# Side-chain recognition between a minibinder and a ricin B lectin domain protein

The target was a ricin B lectin domain-containing protein from Orbiliaceae: MPPTYSAPVLQSGTYIITSVSTNLKVSRTLGEDKSLLPKKVFVLPAKEQASTWDVTRNRDGTYILKNKGSPVVEIEDKLFAQLTGPPLETRWKVSSVYWHGADQWIIETPSGSDGWLLKDDPAADKDELKQVDVGPLIANLSLPPQYPAYERFRFTRVRATVG

The starting design was a 76-residue minibinder: QPRSPSGSTYRVRLPDARIRRETVAGRDVLTLRGSFEWRADDGFVIRAENNFVRFALDEPDPPAIARAALAALAAQ

The two are predicted to dock like this:
Amino acid sequence: MPPTYSAPVLQSGTYIITSVSTNLKVSRTLGEDKSLLPKKVFVLPAKEQASTWDVTRNRDGTYILKNKGSPVVEIEDKLFAQLTGPPLETRWKVSSVYWHGADQWIIETPSGSDGWLLKDDPAADKDELKQVDVGPLIANLSLPPQYPAYERFRFTRVRATVG
Amino acid sequence: QPRSPSGSTYRVRLPDARIRRETVAGRDVLTLRGSFEWRADDGFVIRAENNFVRFALDEPDPPAIARAALAALAAQ
């Protein structure tokens, strides 16, 4: 009898998130201003220090994704960590796209209306950090769906310190 | 580790998928909601639990699944 496999489910824990298209880490920066305004989430150059992510799976299967202690949200088609302010949607749907490779995921709003991606902006200043975009994900036409690398992210579990 | 669909022949079933053709981010897309089932010729089954997928339709030769989905939409 052939085996039946369920798609992998991302477990709660501490992770490094990397962009599949750039192989660079996703994080807030150390050099943020001290205000409580929302903080941008970037793809960081390899030399910059990245923060780990606290990943919590809710009972309904959605996720809270925290970087430097604050949950991330979509604001105006961009990814921000919200330190204070009005209640925004902090839940994400994180789905395995294992057919692209191990530990690859897409990250979408609960409705699927938007997801994390890196849009190409050829007019952008090459010295500026690239902020993660949030917008509709579009797969190439195949089954299973073939998501472009700029819509895919890798979650790598951080090993706990031995106690 | 789950089997990769690359190098395998799969049949697709859309038992409770909802299908909509729409414009998203300036692109012509086919939006599918529901569970998908990929079944290999040897009986191995992979179920995709993604209940929301948008496929670009601006490809010149869409695959058989897109043609089947568009035919099902026309029958609604």

The site centred on a largely nonpolar target loop, P136 to P145, beside a second loop, S111 to S113. Binder strand 6 made backbone hydrogen bonds with target A139 through R54 and A56. Binder R54 also hydrogen-bonded to the backbone of target G112, S113 and L137, while binder F55 lay against target A139, L141 and P145. The binder's helix met target L141 and L143.

All structures and binding effects described here were computed, not measured. Each mutant was built on the running best and compared with it.

## R33N+F44L+R54Y

R33N+F44L+R54Y was a far poorer predicted binder than the start, and no reliable complex could be modelled. Binder R33 (strand 3) had grazed target S111, and F44 (strand 5) had met target Y5. Tyrosine cannot reproduce arginine's array of hydrogen-bond donors at position 54, a plausible but unisolated cause.

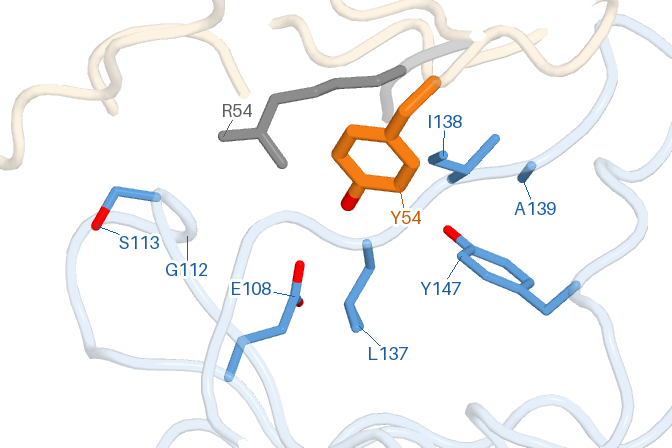
R54Y near target G112, S113 and L137, with the old side chain gray, the new orange and target residues blue. Throughout, dashed lines are the polar contacts of just the one model drawn; the text follows the consensus of the predictions, so the two can differ.

## R3V+I46M+P62M

Predicted binding was essentially unchanged by R3V+I46M+P62M, which was not kept. Binder loop residue 3 lost a marginal contact with target Y98, M46 on strand 5 reached target W99, and loop residue M62 settled against target L141. The added nonpolar contact brought no evident net benefit.

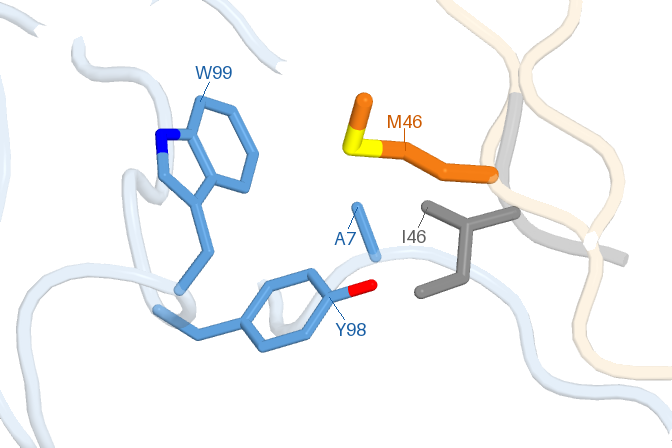
I46M with target A7, Y98 and W99, the old binder overlaid on the new pose.

## P2T+R54V

P2T+R54V was expected to be a weaker binder, and its placement was uncertain. Binder loop residue P2 had rested on target Y98. Valine at 54 is short and has no side-chain donors, so it probably left the target's backbone oxygens unpartnered.

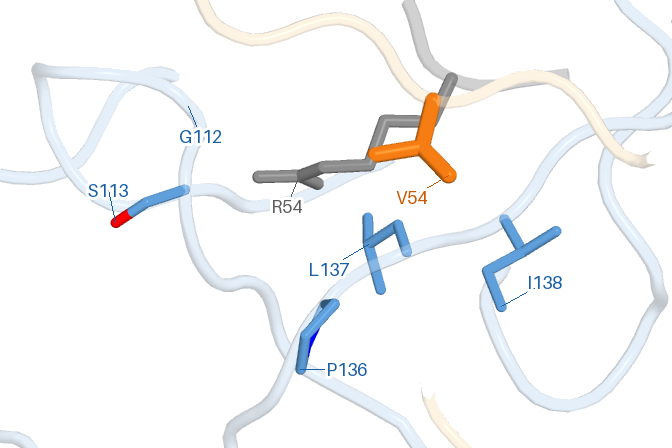
R54V with target G112, S113 and P136 to I138.

## I46F+F52T+P62D

I46F+F52T+P62D was a far better predicted binder and became the running best. Binder F46 reached target P145. T52, on strand 6, kept the contact with target G112 and added hydrogen bonds to the S111 backbone, while D62 had no persistent partner. The binder shifted, moving its F44 from target Y5 to L143 and P144. An aromatic ring against proline and a small polar residue against backbone both seemed apt, but their contributions were not separated.

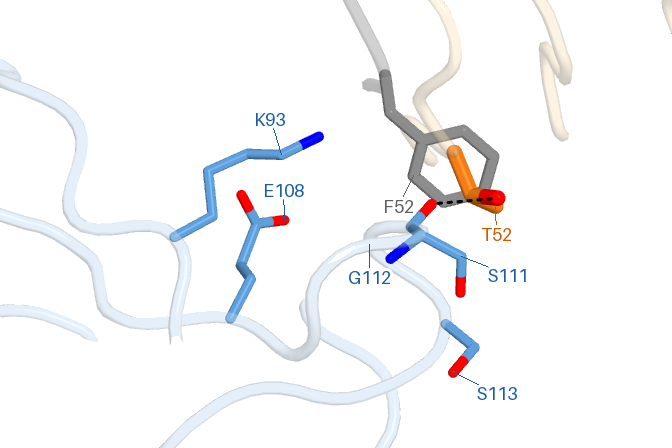
F52T with target K93, E108 and S111 to S113.

## R39Y+N51D+R54F

With R39Y+N51D+R54F, predicted binding was sharply reduced, and no dependable pose emerged. Binder R39 (strand 4) had only brushed target L143, and loop residue N51 had hydrogen-bonded to target K93. Aspartate could in principle still pair with lysine, making the loss of arginine 54 the likelier cause.

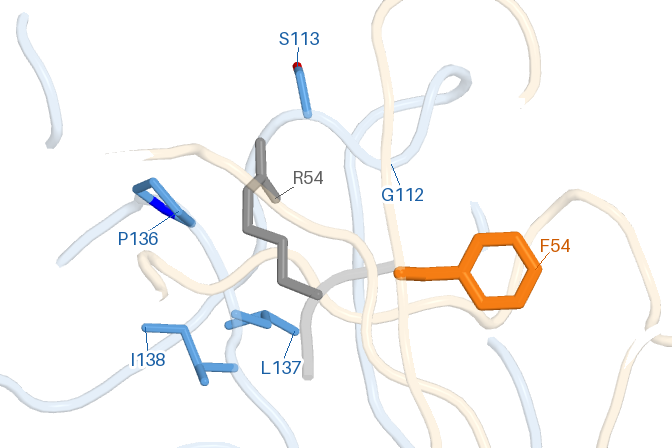
R54F overlaid on the earlier pose, with target G112, S113 and P136 to I138.

## W38L+L57Y+I65L

W38L+L57Y+I65L improved predicted binding and was carried forward. On binder strand 4, the smaller L38 kept target L143 but released L141, which loop residue 57 still only skimmed. Helix residue L65 covered target L141 to L143, as isoleucine had. Binder A56 gained a backbone hydrogen bond with target L141, and D62 met target S142, suggesting a snugger fit around this loop.

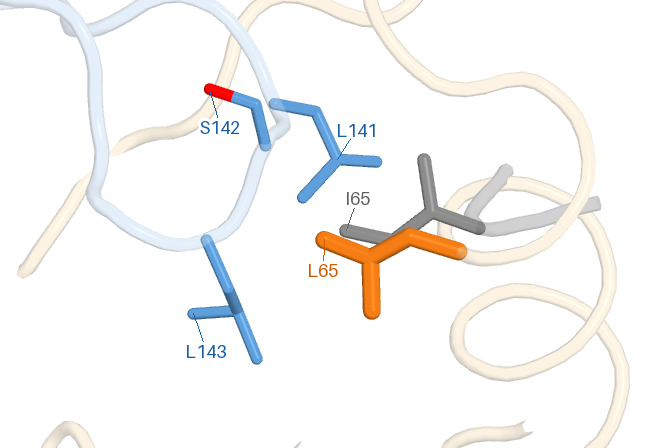
I65L with target L141, S142 and L143.

## R54T+F55H

A much weaker binder was expected from R54T+F55H. Binder T54 retained the backbone pairing with target A139 but lost arginine's hydrogen bond to S113 and its packing against P136 and I138. The more polar H55 kept target L141 but left A139 and P145. Backbone pairing apparently could not replace these side-chain contacts.

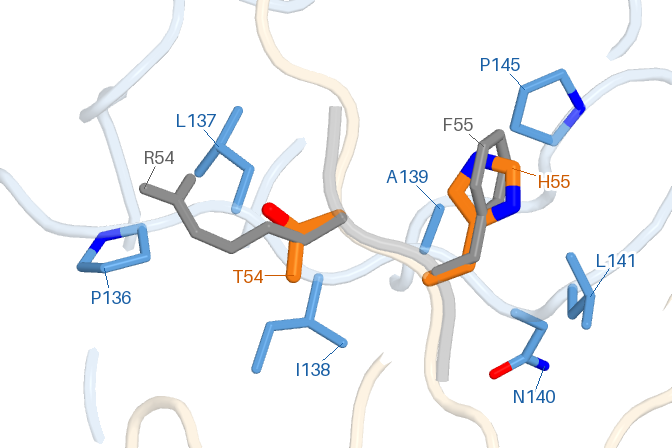
R54T+F55H with target P136 to L141 and P145.

## N50I+A56M+D61Q

N50I+A56M+D61Q greatly reduced predicted binding. In the binder's loops, residue 50 lost its backbone hydrogen bond to target K93, and residue 61 moved from target N140 to S142 and Q146. M56 kept its backbone bonds and added contact with target I138. Binder N51 also lost its bond to target G112, but these mixed changes did not clearly explain so large a decline.

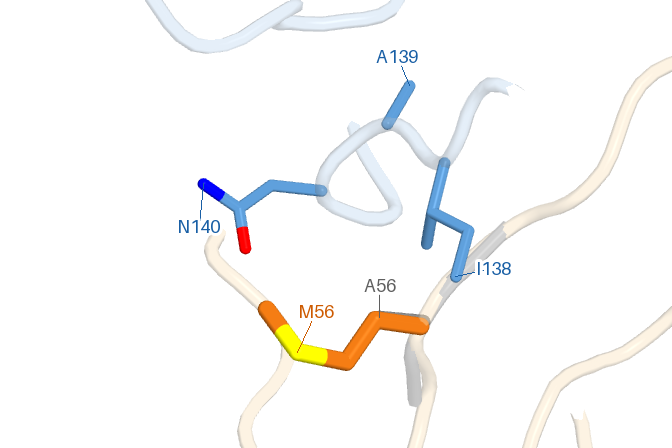
A56M with target I138, A139 and N140.

## L38I+A56Y+L65S

The mutant L38I+A56Y+L65S was a much poorer predicted binder. Binder I38 still met target L143, while the bulky Y56 reached target I138 but lost its backbone bond to L141. Small, polar S65 gave up the contact with target L141 to L143, probably leaving those leucines less well covered.

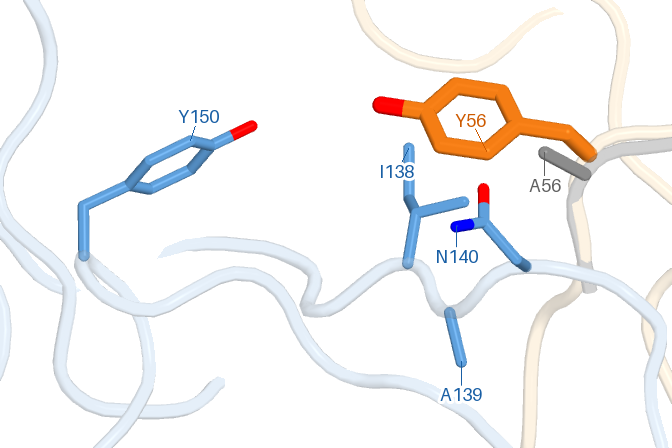
A56Y with target I138, A139, N140 and Y150.

## A25L+F55L

Predicted binding was reduced by A25L+F55L. Binder loop residue L25 made fuller contact with target I138, but L55 lost target A139 while keeping L141 and P145. The hydrogen bond from binder N51 to target K93 also disappeared. Leucine may have filled the space at 55 less well than a flat ring.

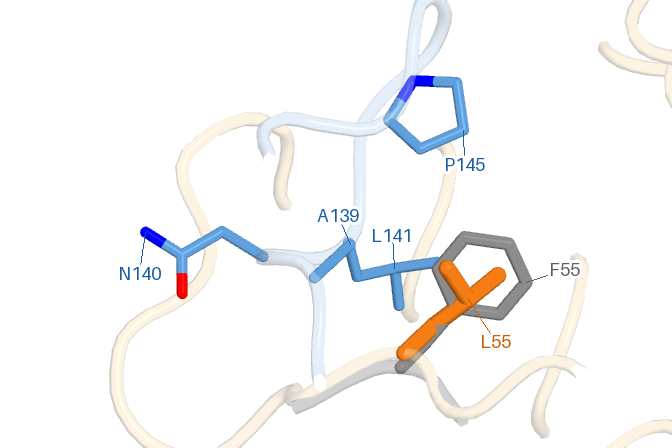
F55L with target A139, N140, L141 and P145.

## N51S+A69L

N51S+A69L was expected to be a stronger binder and became the running best. Binder S51 preserved the hydrogen bond to target K93, though not that to G112. In the helix, L69 pressed against target L141, which alanine had scarcely reached. Fuller burial of that leucine may have helped, as may a new hydrogen bond from binder R33 to the backbone of target S111.

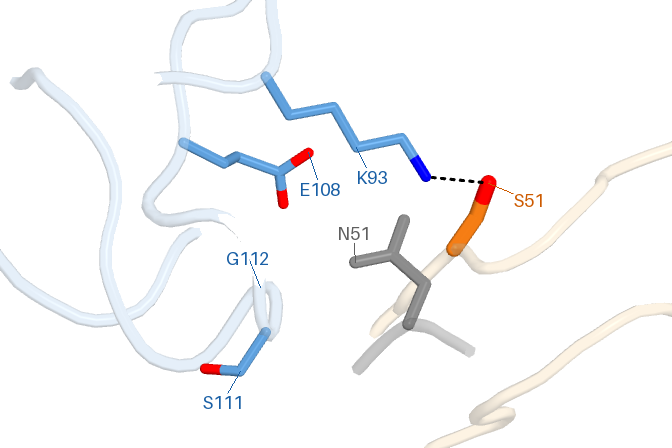
N51S with target K93, E108, S111 and G112.

## R27W+T52L

R27W+T52L gave a poorer predicted binder. On binder strand 3, W27 lay against target I138 as arginine had. L52 still touched target G112 but, lacking a hydroxyl, lost the hydrogen bond to the S111 backbone, a likely part of the cost.

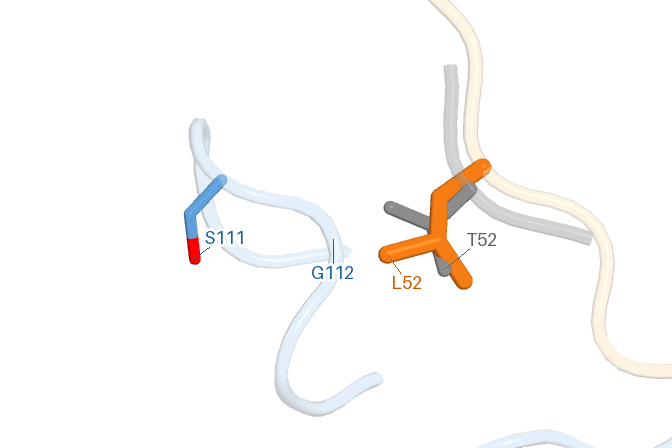
T52L with target S111 and G112.

## D42T+F55I

Predicted binding fell steeply with D42T+F55I. Binder loop residue 42 had no lasting target contact before or after. I55 held target L141 but lost P145, and binder contacts with target I138, S111 and K93 lapsed elsewhere. The branched side chain seemed unable to bridge the loop as phenylalanine did.

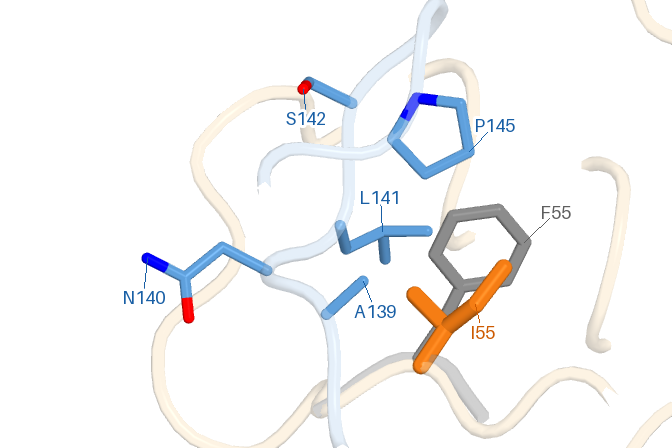
F55I with target A139 to S142 and P145.

## D42L+L65N+L69K

D42L+L65N+L69K was expected to be a far weaker binder. Binder residue 42 remained unengaged, N65 and K69 lost the leucines' contacts along target L141 to L143, and the binder shifted. An amide and a charged amine were presumably poor partners for this hydrophobic surface.

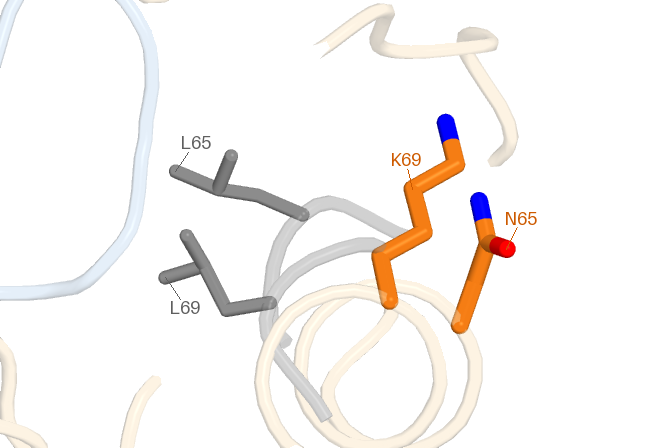
L65N+L69K, with the old binder overlaid on the new pose and no target residues drawn.

## F44I+R54K+F55A

For F44I+R54K+F55A, predicted binding was greatly reduced, and the complex could not be modelled with confidence. The binder lost rings that had covered target L143 and P144 (F44) and L141 and P145 (F55). Lysine kept the charge at 54 without arginine's geometry, but its own effect could not be separated.

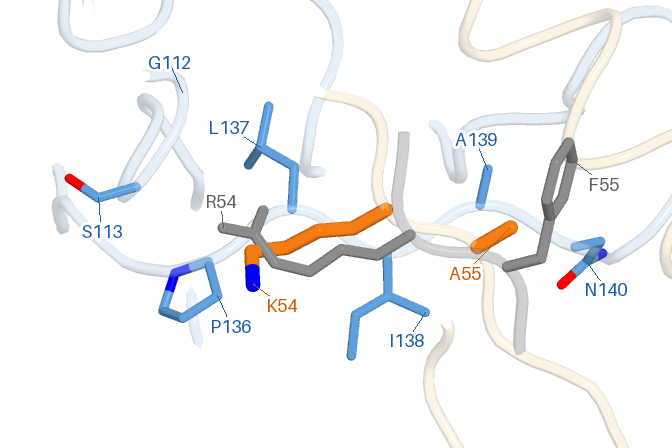
R54K+F55A overlaid on the earlier pose, with target G112, S113 and P136 to N140.

## V53F+P60Y+L65V

V53F+P60Y+L65V was a far poorer predicted binder. Binder F53 (strand 6) and Y60 (loop) kept their respective target partners, P145 and L141, while the shorter V65 lost target S142. Binder F44 also left target P144, and F46 left target W99. The redistributed bulk may have disturbed the wider fit.

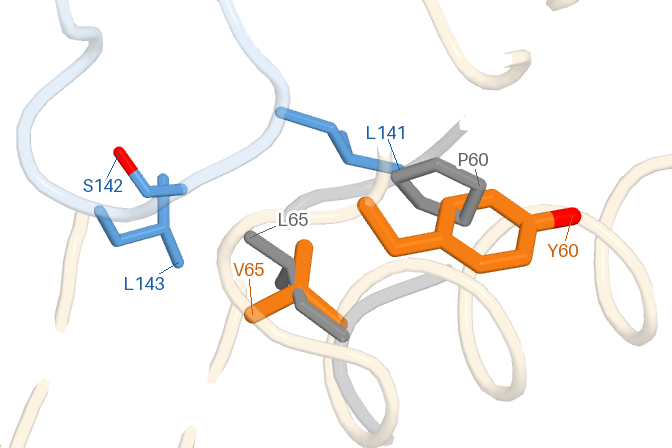
P60Y+L65V with target L141, S142 and L143.

## V24L+F46Y+F55D

V24L+F46Y+F55D strongly reduced predicted binding. On binder strand 2, L24 loosened from target P136 and I138. Y46 kept phenylalanine's partners and added target P144, whereas D55 lost target P145. A carboxylate against target L141 was probably costly, so tyrosine at 46 could not be judged alone.

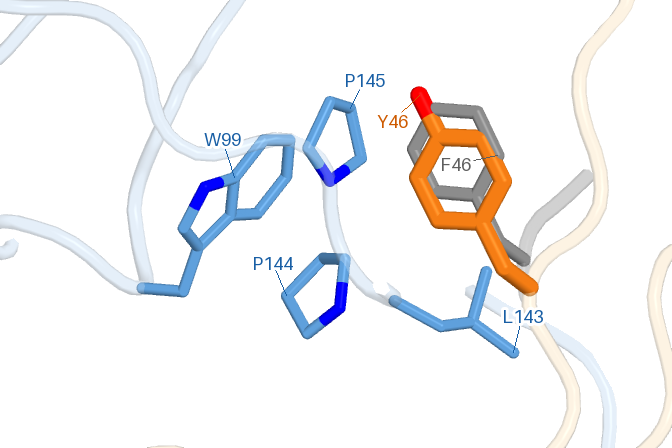
F46Y with target W99 and L143 to P145.

## The final design and what the target wants

The overall best was the mutant that added N51S+A69L: QPRSPSGSTYRVRLPDARIRRETVAGRDVLTLRGSFELRADDGFVFRAENSTVRFAYDEPDDPALARALLAALAAQ

It carried W38L+I46F+N51S+F52T+L57Y+P62D+I65L+A69L and was a far better predicted binder than the start, with a confidently modelled interface.

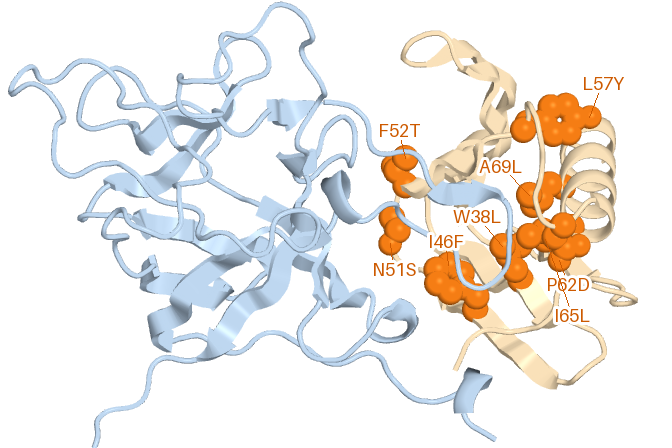
The final complex, with the target pale blue, the binder pale orange and side chains differing from the start as orange spheres.

The predictions favored a binder whose strand 6 paired with target A139 and carried R54 and F55. Arginine bonded to the backbone of both target loops, and phenylalanine spanned target L141 and P145. Every mutant replacing either was a poorer predicted binder, although always alongside other mutations.

Around this core, the predictions favored leucines at binder 38, 65 and 69 against target L141 or L143, and phenylalanines at 44 and 46 over target L143 to P145. At the polar edge, they favored small hydroxyl residues, with binder S51 facing target K93 and T52 facing target S111. They argued, as inferences from combined mutations, against polar or shorter residues at binder 65, charge at 55 or 69, large nonpolar residues at 52, and bulk at 56.